# A nanobody against an actinomycete lactoylglutathione lyase

The target was a lactoylglutathione lyase from Actinomycetes, or possibly one domain of it. The nanobody's site combined a helical face, a stretch of strand and a short loop, mixing hydrophobic and charged side chains.

Target sequence: MTSQTAGFGPIVQLAWVTDDLDATEQALGPAFGAVGWARMPGIHFGPDACTLRGEPADFTADISLSYAGDLQLELIRPVAGTSMYSEFLAERGPGLHHVCCEVADLDAALEQAARDGLEVVQAGTMAGGLMRFAYLDTAAAGASYVELAEISADLKAMFADIRSRAGEVQRL

Starting nanobody: EVQLVESGGGVVQPGGSLRLSCVASRITSDSPWMAWYRQTPGNQRDWLATIFNVELTYYADSVKGRFTVSRDNAKNTVYLQMNSLRPEDTALYYCRDFNPNYWGQGTLVTVSS

Folding the sequences together gives this model.
Amino acid sequence: MTSQTAGFGPIVQLAWVTDDLDATEQALGPAFGAVGWARMPGIHFGPDACTLRGEPADFTADISLSYAGDLQLELIRPVAGTSMYSEFLAERGPGLHHVCCEVADLDAALEQAARDGLEVVQAGTMAGGLMRFAYLDTAAAGASYVELAEISADLKAMFADIRSRAGEVQRL
Amino acid sequence: EVQLVESGGGVVQPGGSLRLSCVASRITSDSPWMAWYRQTPGNQRDWLATIFNVELTYYADSVKGRFTVSRDNAKNTVYLQMNSLRPEDTALYYCRDFNPNYWGQGTLVTVSS
Repeated sequence: MTSQTAGFGPIVQLAWVTDDLDATEQALGPAFGAVGWARMPGIHFGPDACTLRGEPADFTADISLSYAGDLQLELIRPVAGTSMYSEFLAERGPGLHHVCCEVADLDAALEQAARDGLEVVQAGTMAGGLMRFAYLDTAAAGASYVELAEISADLKAMFADIRSRAGEVQRL
Repeated sequence: EVQLVESGGGVVQPGGSLRLSCVASRITSDSPWMAWYRQTPGNQRDWLATIFNVELTYYADSVKGRFTVSRDNAKNTVYLQMNSLRPEDTALYYCRDFNPNYWGQGTLVTVSS
């Protein structure tokens, strides 16, 4: 079995935290050619599935997705509960929050992160296991957080459809 | 507790249409991430279509253009309109609620002459 070496895998997403999805979509749209934002309001991350600094987490966020080519753009608006997103918004205001690297095996990637001295800030699963994710404590001195995500084939298929629609609108 | 009940399955000839319904036992429209899957004997369930809220719909390539997912929040019901049915569409069809993760019991669709 070939292990991943020079990092955690390809960067598949850039993500912002914002208190105003409309404003952020408008700001990013022209710069990236990003249109056709797919909004998913009220996504719940419950205590049975998510942790923040090792403790059960219970939060809700509105999500908006679009694409710049193959790169996913994600906007996160915290709605309820405490999350690394709500803490970021309160401490730093709206801004670029993380990059996401896709990994084939999250457990193996986290074992490597631990050997490299990288601690997990927030972790969990989404929607019954469609995605497993963990955020590494990398946001120091102006760096962004790094998210590691193990993404199911079902979720990849949904993302491909979203990307296709964003591309169609951009060609208008 | 949410219970999902599928209905509308049956026997139909190739080229025909069916509309499946999935009724949720409890009104919760705050985060209604729902999907349709199907399963043939001896195989895993295959994702077909997702609906998020009322208007955000996503489809697997195998059914895009033939199947349409929709919902009526007043009736707590998600629909799957299946057109141009083929023998390969014969399967047990399930709806799924992703948040929290619940499955219905399934409704059988048989496409045969």

All structures were computed, and each mutation's effect was inferred from the modelled interface rather than measured. Residues are numbered sequentially along each chain, not by an antibody scheme.

In the starting model, the target's helix, from D154 to R165, lay against the nanobody's framework and CDR2. CDR2 also reached the strand around the target's M40, while CDR3 met the target's A127, G128 and L130. Each round mutated the best design so far and was compared with it.

## The rim and the helical face

Round 1 made N99→R in CDR3, which was expected to reduce affinity. The asparagine had only grazed the target's H44, and with arginine there the nanobody could not be placed with confidence. A long, charged side chain may have fitted poorly at this edge, but so faint a contact explained little.

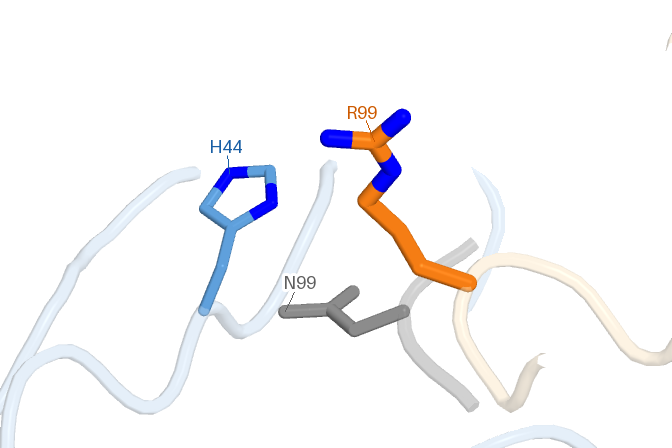
N99→R beside the target's H44, with the old side chain in gray, the new one in orange and target residues in blue. Dashes in these pictures mark polar contacts in a single prediction; the text goes by what most predictions agree on, which may be fewer bonds.

In round 2, Y58→K in CDR2 was expected to reduce affinity sharply. The tyrosine had rested on the target's helix, against M158, D161, I162 and R165, and the variant had no reliable binding mode. Lysine might in principle pair with D161, but it probably made a poor cover for the hydrophobic M158 and I162, and it would bring positive charge near R165.

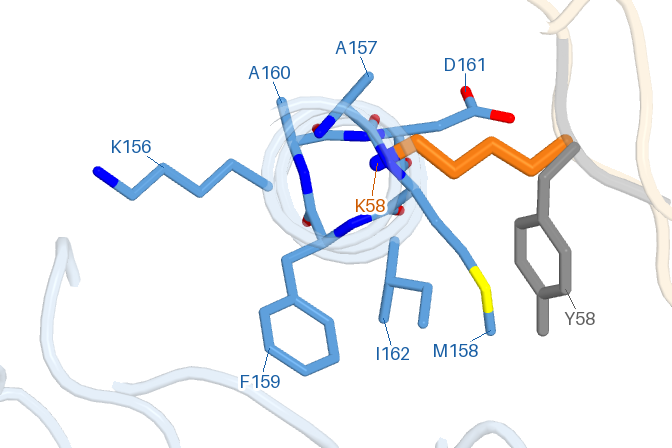
Y58→K laid onto the earlier design's pose, with the target's K156 through I162.

D30→R, in round 3, lowered the expected affinity. This CDR1 aspartate had no consistent partner on the target, yet reversing its charge left the docking uncertain. The contacts did not say why.

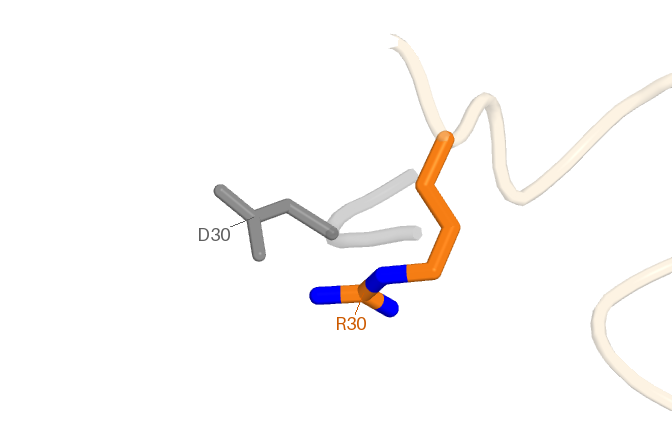
D30→R laid onto the earlier design's pose, with no target residue close enough to be drawn.

Round 4 combined Y58→R/F98→Y, and affinity was expected to fall. No dependable pose emerged. Arginine again put a cation on the helix's hydrophobic patch, while tyrosine added a hydroxyl to a CDR3 ring that had leaned on the target's A127 and L130. Either could have been unwelcome on a nonpolar surface.

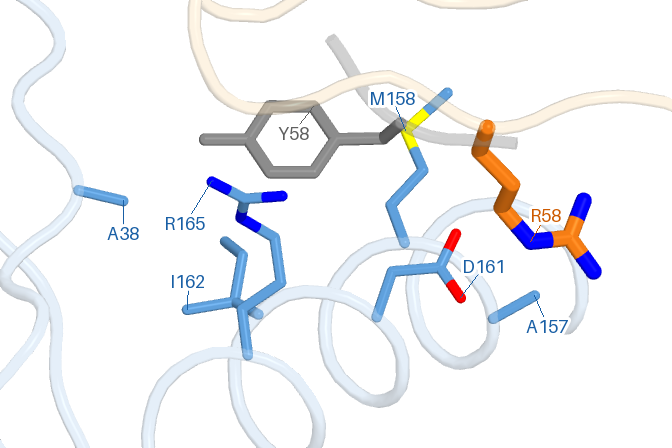
Y58→R with the target's A38, A157, M158, D161, I162 and R165.

For N53→P/Y58→F in round 5, the expectation was a large loss of affinity. The nanobody's N53 had just brushed the target's P41, its Y58 had lain on the helix, and the double mutant could not be docked convincingly. Proline restricts the backbone and could have reshaped CDR2, whereas phenylalanine removed only a hydroxyl, but this round alone could not separate them.

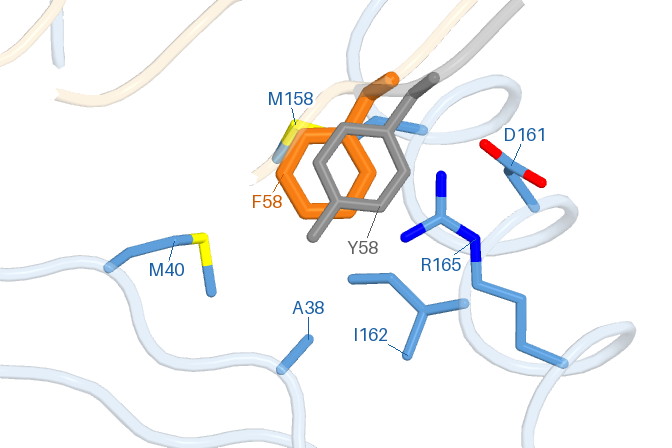
Y58→F with the target's A38, M40, M158, D161, I162 and R165.

Round 6 introduced S31→L/N53→F, a pair expected to reduce affinity. S31 in CDR1 had made no lasting contact, and N53 sat at the fringe of the target's strand. With both replaced, the pose was unresolved. Perhaps these peripheral positions offered no pocket for larger hydrophobic groups.

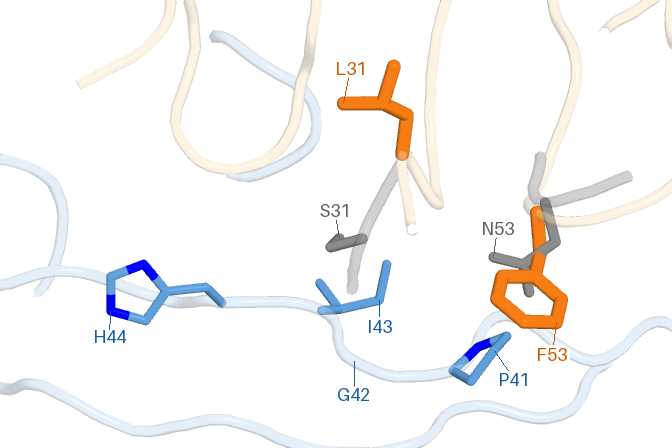
N53→F and S31→L with the target's P41, G42, I43 and H44.

T57→R/N101→K followed in round 7 and was also expected to weaken affinity. The nanobody's T57 had hydrogen-bonded through its backbone to the target's R165, and its N101 had touched the target's G128. The variant's placement was unreliable. An arginine beside R165 might be repelled, though the lysine could equally have been responsible.

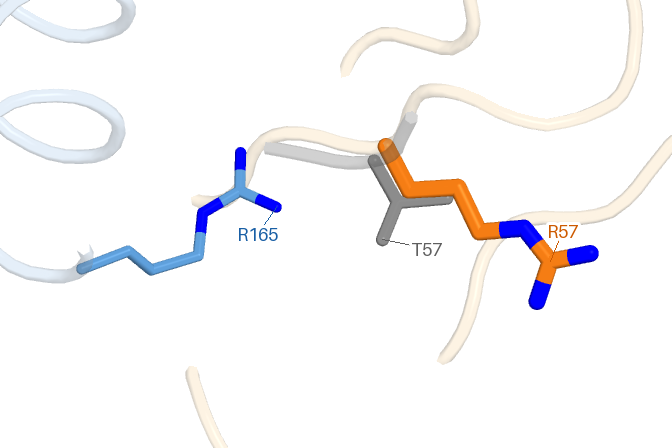
T57→R beside the target's R165.

In round 8, T50→I/F52→Q was expected to cut affinity substantially. Both CDR2 residues had rested against target methionines, T50 on M158 and F52 on M40, and the variant found no convincing pose. Glutamine gave up an aromatic face well suited to methionine, and isoleucine may have crowded the helix. The starting nanobody remained the best design so far.

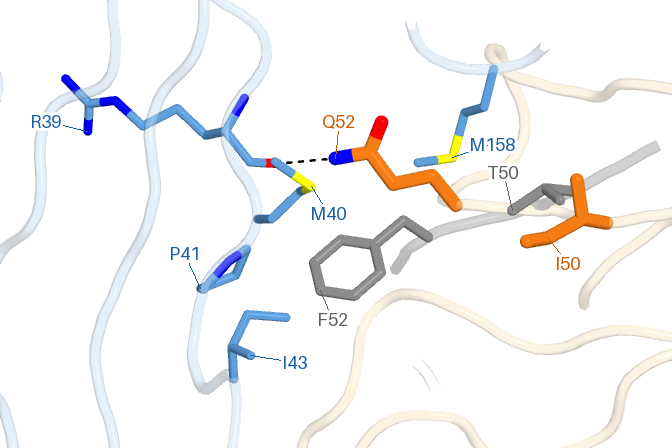
F52→Q and T50→I with the target's R39, M40, P41, I43 and M158.

## Between the helix and the strand

Round 9 made Y58→F alone, which was expected to enhance affinity greatly. Where tyrosine had touched the target's M158, D161, I162 and R165, phenylalanine kept just the hydrophobic M158 and I162. The hydroxyl was apparently a burden on a ring whose useful partners were nonpolar.

Elsewhere, the nanobody's W33 left the target's M126 and L130 and gained M40, its L56 lost the target's R39, and its F98 formed a backbone-to-backbone hydrogen bond with the target's G128. The result also pointed to the proline as the likely problem in round 5. F58 was carried forward.

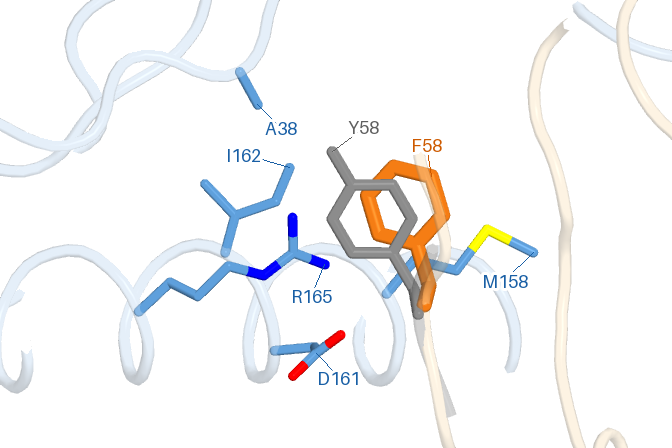
Y58→F with the target's A38, M158, D161, I162 and R165.

With F52→I/F98→L in round 10, affinity was expected to decline. The nanobody's F52 had spanned the target's M40, P41 and I43, but isoleucine reached only M40. Leucine at 98 kept the target's A127 and L130 and the backbone bond to G128, while losing M158. The nanobody's F58 picked up the target's D161, but both aliphatic replacements seemed too small to bridge what the rings had bridged.

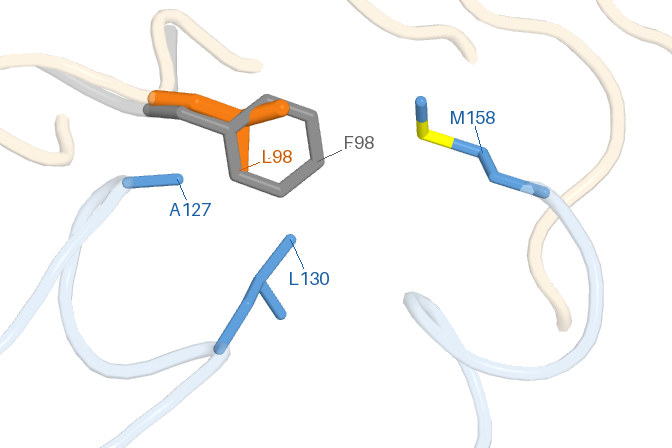
F98→L with the target's A127, L130 and M158.

Round 11 paired L56→N/F58→L, and a large gain in affinity was expected. In CDR2, L56 had lain against the target's A38 and M40, whereas asparagine hydrogen-bonded to the backbone of the target's R39. An exposed strand edge can suit a small amide in this way. Leucine at 58 preserved the contacts with the target's M158 and I162.

The nanobody's N99 also gained contact and a hydrogen bond with the target's H44, and its W33 traded the target's M40 for L130. The contact from the nanobody's T50 to the target's M158 disappeared, as did the backbone bond to G128. The asparagine's new bond was a plausible source of the gain, but neither mutation was tested alone. Both entered the best design so far.

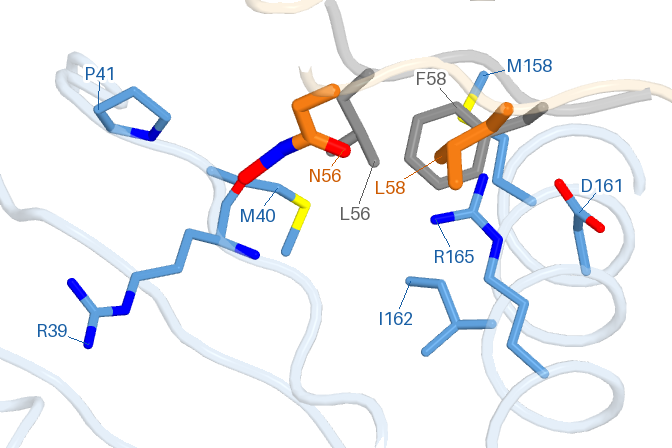
F58→L and L56→N with the target's R39, M40, P41, M158, D161, I162 and R165.

Round 12 tested F52→I by itself, and it was expected to reduce affinity. Phenylalanine had covered the target's M40 and I43, and isoleucine again held only M40. The nanobody's N53 moved against the target's P41, but its N99 let go of H44. This single change supported the idea that the strand favored a broad ring at 52.

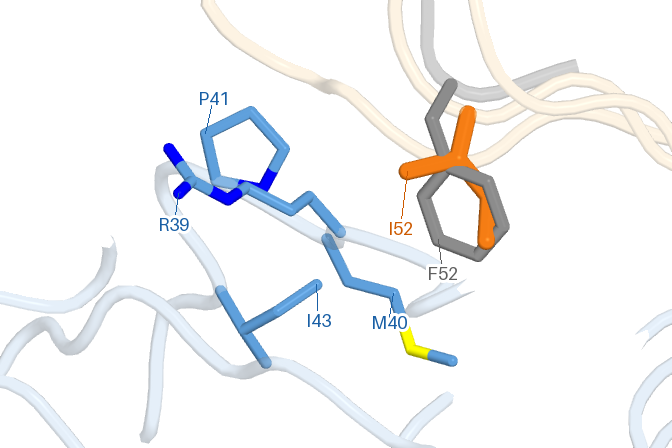
F52→I with the target's R39, M40, P41 and I43.

## The loop and the neighboring hydrophobic surface

V54→E/F98→W, in round 13, came with an expected drop in affinity. Tryptophan kept the phenylalanine's contacts with the target's A127 and L130 and extended to M158. Position 54 in CDR2 had no stable partner as either valine or glutamate. The contacts did not account for the loss, though the added charge could have acted indirectly.

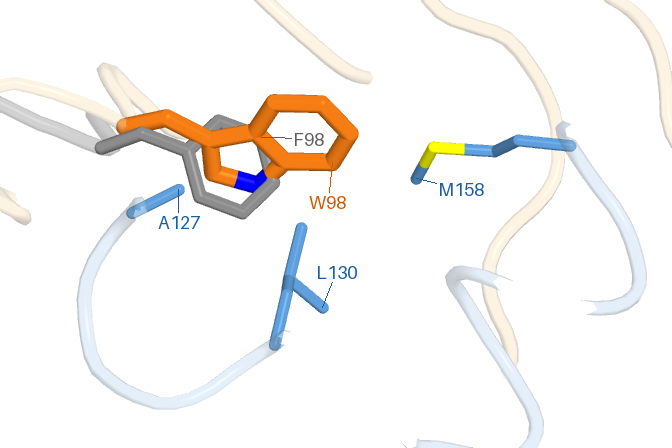
F98→W with the target's A127, L130 and M158.

Round 14 made L58→F/F98→W, which was expected to enhance affinity. The restored ring at 58 added the target's M40 to M158 and I162, linking strand and helix. Tryptophan at 98 reached beyond the target's A127 and L130 to L155 and M158. The nanobody's W33 shifted from the target's I43 and L130 to M40 and M158, its F52 regained P41, and its N99 lost the hydrogen bond to H44.

The larger rings appeared to fill the space around the target's methionines more completely. Their separate shares were unknown, but tryptophan was evidently acceptable in this setting, which cast some suspicion on the glutamate of round 13. Both mutations were kept.

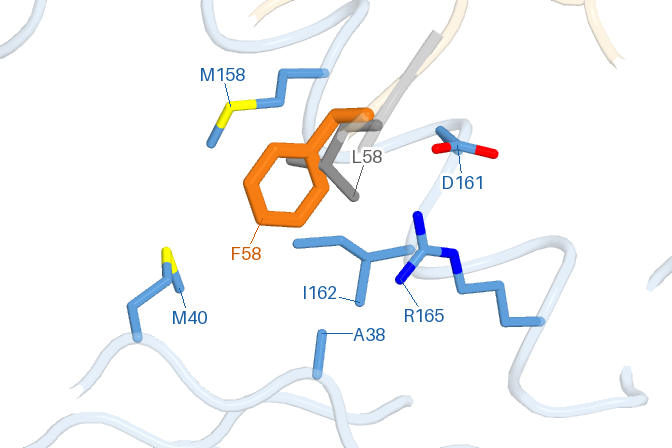
L58→F with the target's A38, M40, M158, D161, I162 and R165.

## The strand and the helix's acidic side chains

In round 15, F52→L/R96→L was expected to reduce affinity severely. Like isoleucine, leucine at 52 kept the target's M40 but lost P41 and I43. R96 in CDR3 had formed a salt bridge with the target's D154, and its replacement made no persistent contact. The nanobody's W47 came against D154, but an indole cannot offset a charge. Both losses probably mattered, in unknown proportion.

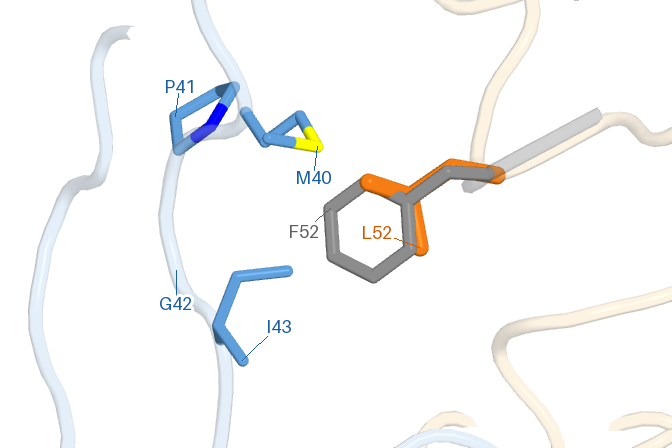
F52→L with the target's M40, P41, G42 and I43.

Round 16 brought F58→L/Y59→G, with a steep fall in expected affinity. Leucine stayed on the target's M158 and I162 and touched D161, but gave up M40. Glycine at 59 retained the backbone hydrogen bond to D161. The nanobody's F52 lost the target's P41 and I43, and its W33 exchanged M158 for I43. Since leucine at 58 had been compatible with a large gain in round 11, glycine may have loosened CDR2, although leucine might also have suited the newer W98 setting less well.

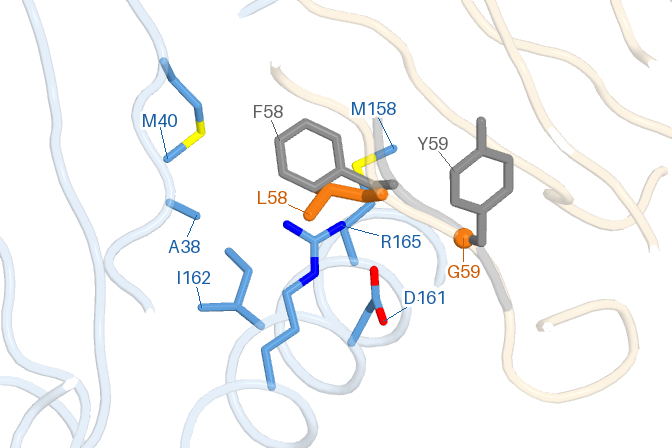
F58→L and Y59→G with the target's A38, M40, M158, D161, I162 and R165.

## What this surface favored

The best design overall came from round 14 and carried L56→N/Y58→F/F98→W relative to the start. Its interface was modelled with confidence, and its affinity was expected to be much higher than that of the starting nanobody.

Final nanobody: EVQLVESGGGVVQPGGSLRLSCVASRITSDSPWMAWYRQTPGNQRDWLATIFNVENTFYADSVKGRFTVSRDNAKNTVYLQMNSLRPEDTALYYCRDWNPNYWGQGTLVTVSS

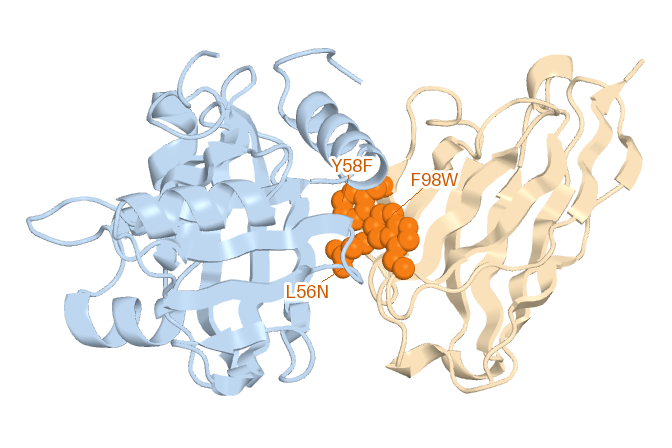
The whole final complex, with the target in pale blue, the nanobody in pale orange and the side chains that differ from the start as orange spheres.

The predictions favored an aromatic cluster around the target's M40 and M158. The nanobody's W33 and F58 each touched both methionines, W47 lay along the helix, F52 covered the strand, and W98 joined the loop to the helix. Position 58 did best with a nonpolar side chain: phenylalanine outperformed tyrosine, and leucine was workable in some settings. Position 52 preferred its ring, and 98 accommodated a large one.

Around that core, the models favored matched polar partners. The nanobody's Y37 and R96 engaged the target's D154, and its K64 paired with the target's D161 and S164. The backbones of the nanobody's T57 and Y59 bonded to the target's R165 and D161 respectively, while the asparagines at 53 and 56 bonded to the strand's backbone at P41 and R39.

The predictions argued against positive charge at 58, a smaller side chain at 52, and arginine at 30 or 99. With less certainty, since these changes came in pairs, they also discouraged proline at 53, glycine at 59, added charge or hydrophobic bulk at the rim, and giving up the salt bridge from the nanobody's R96 to the target's D154.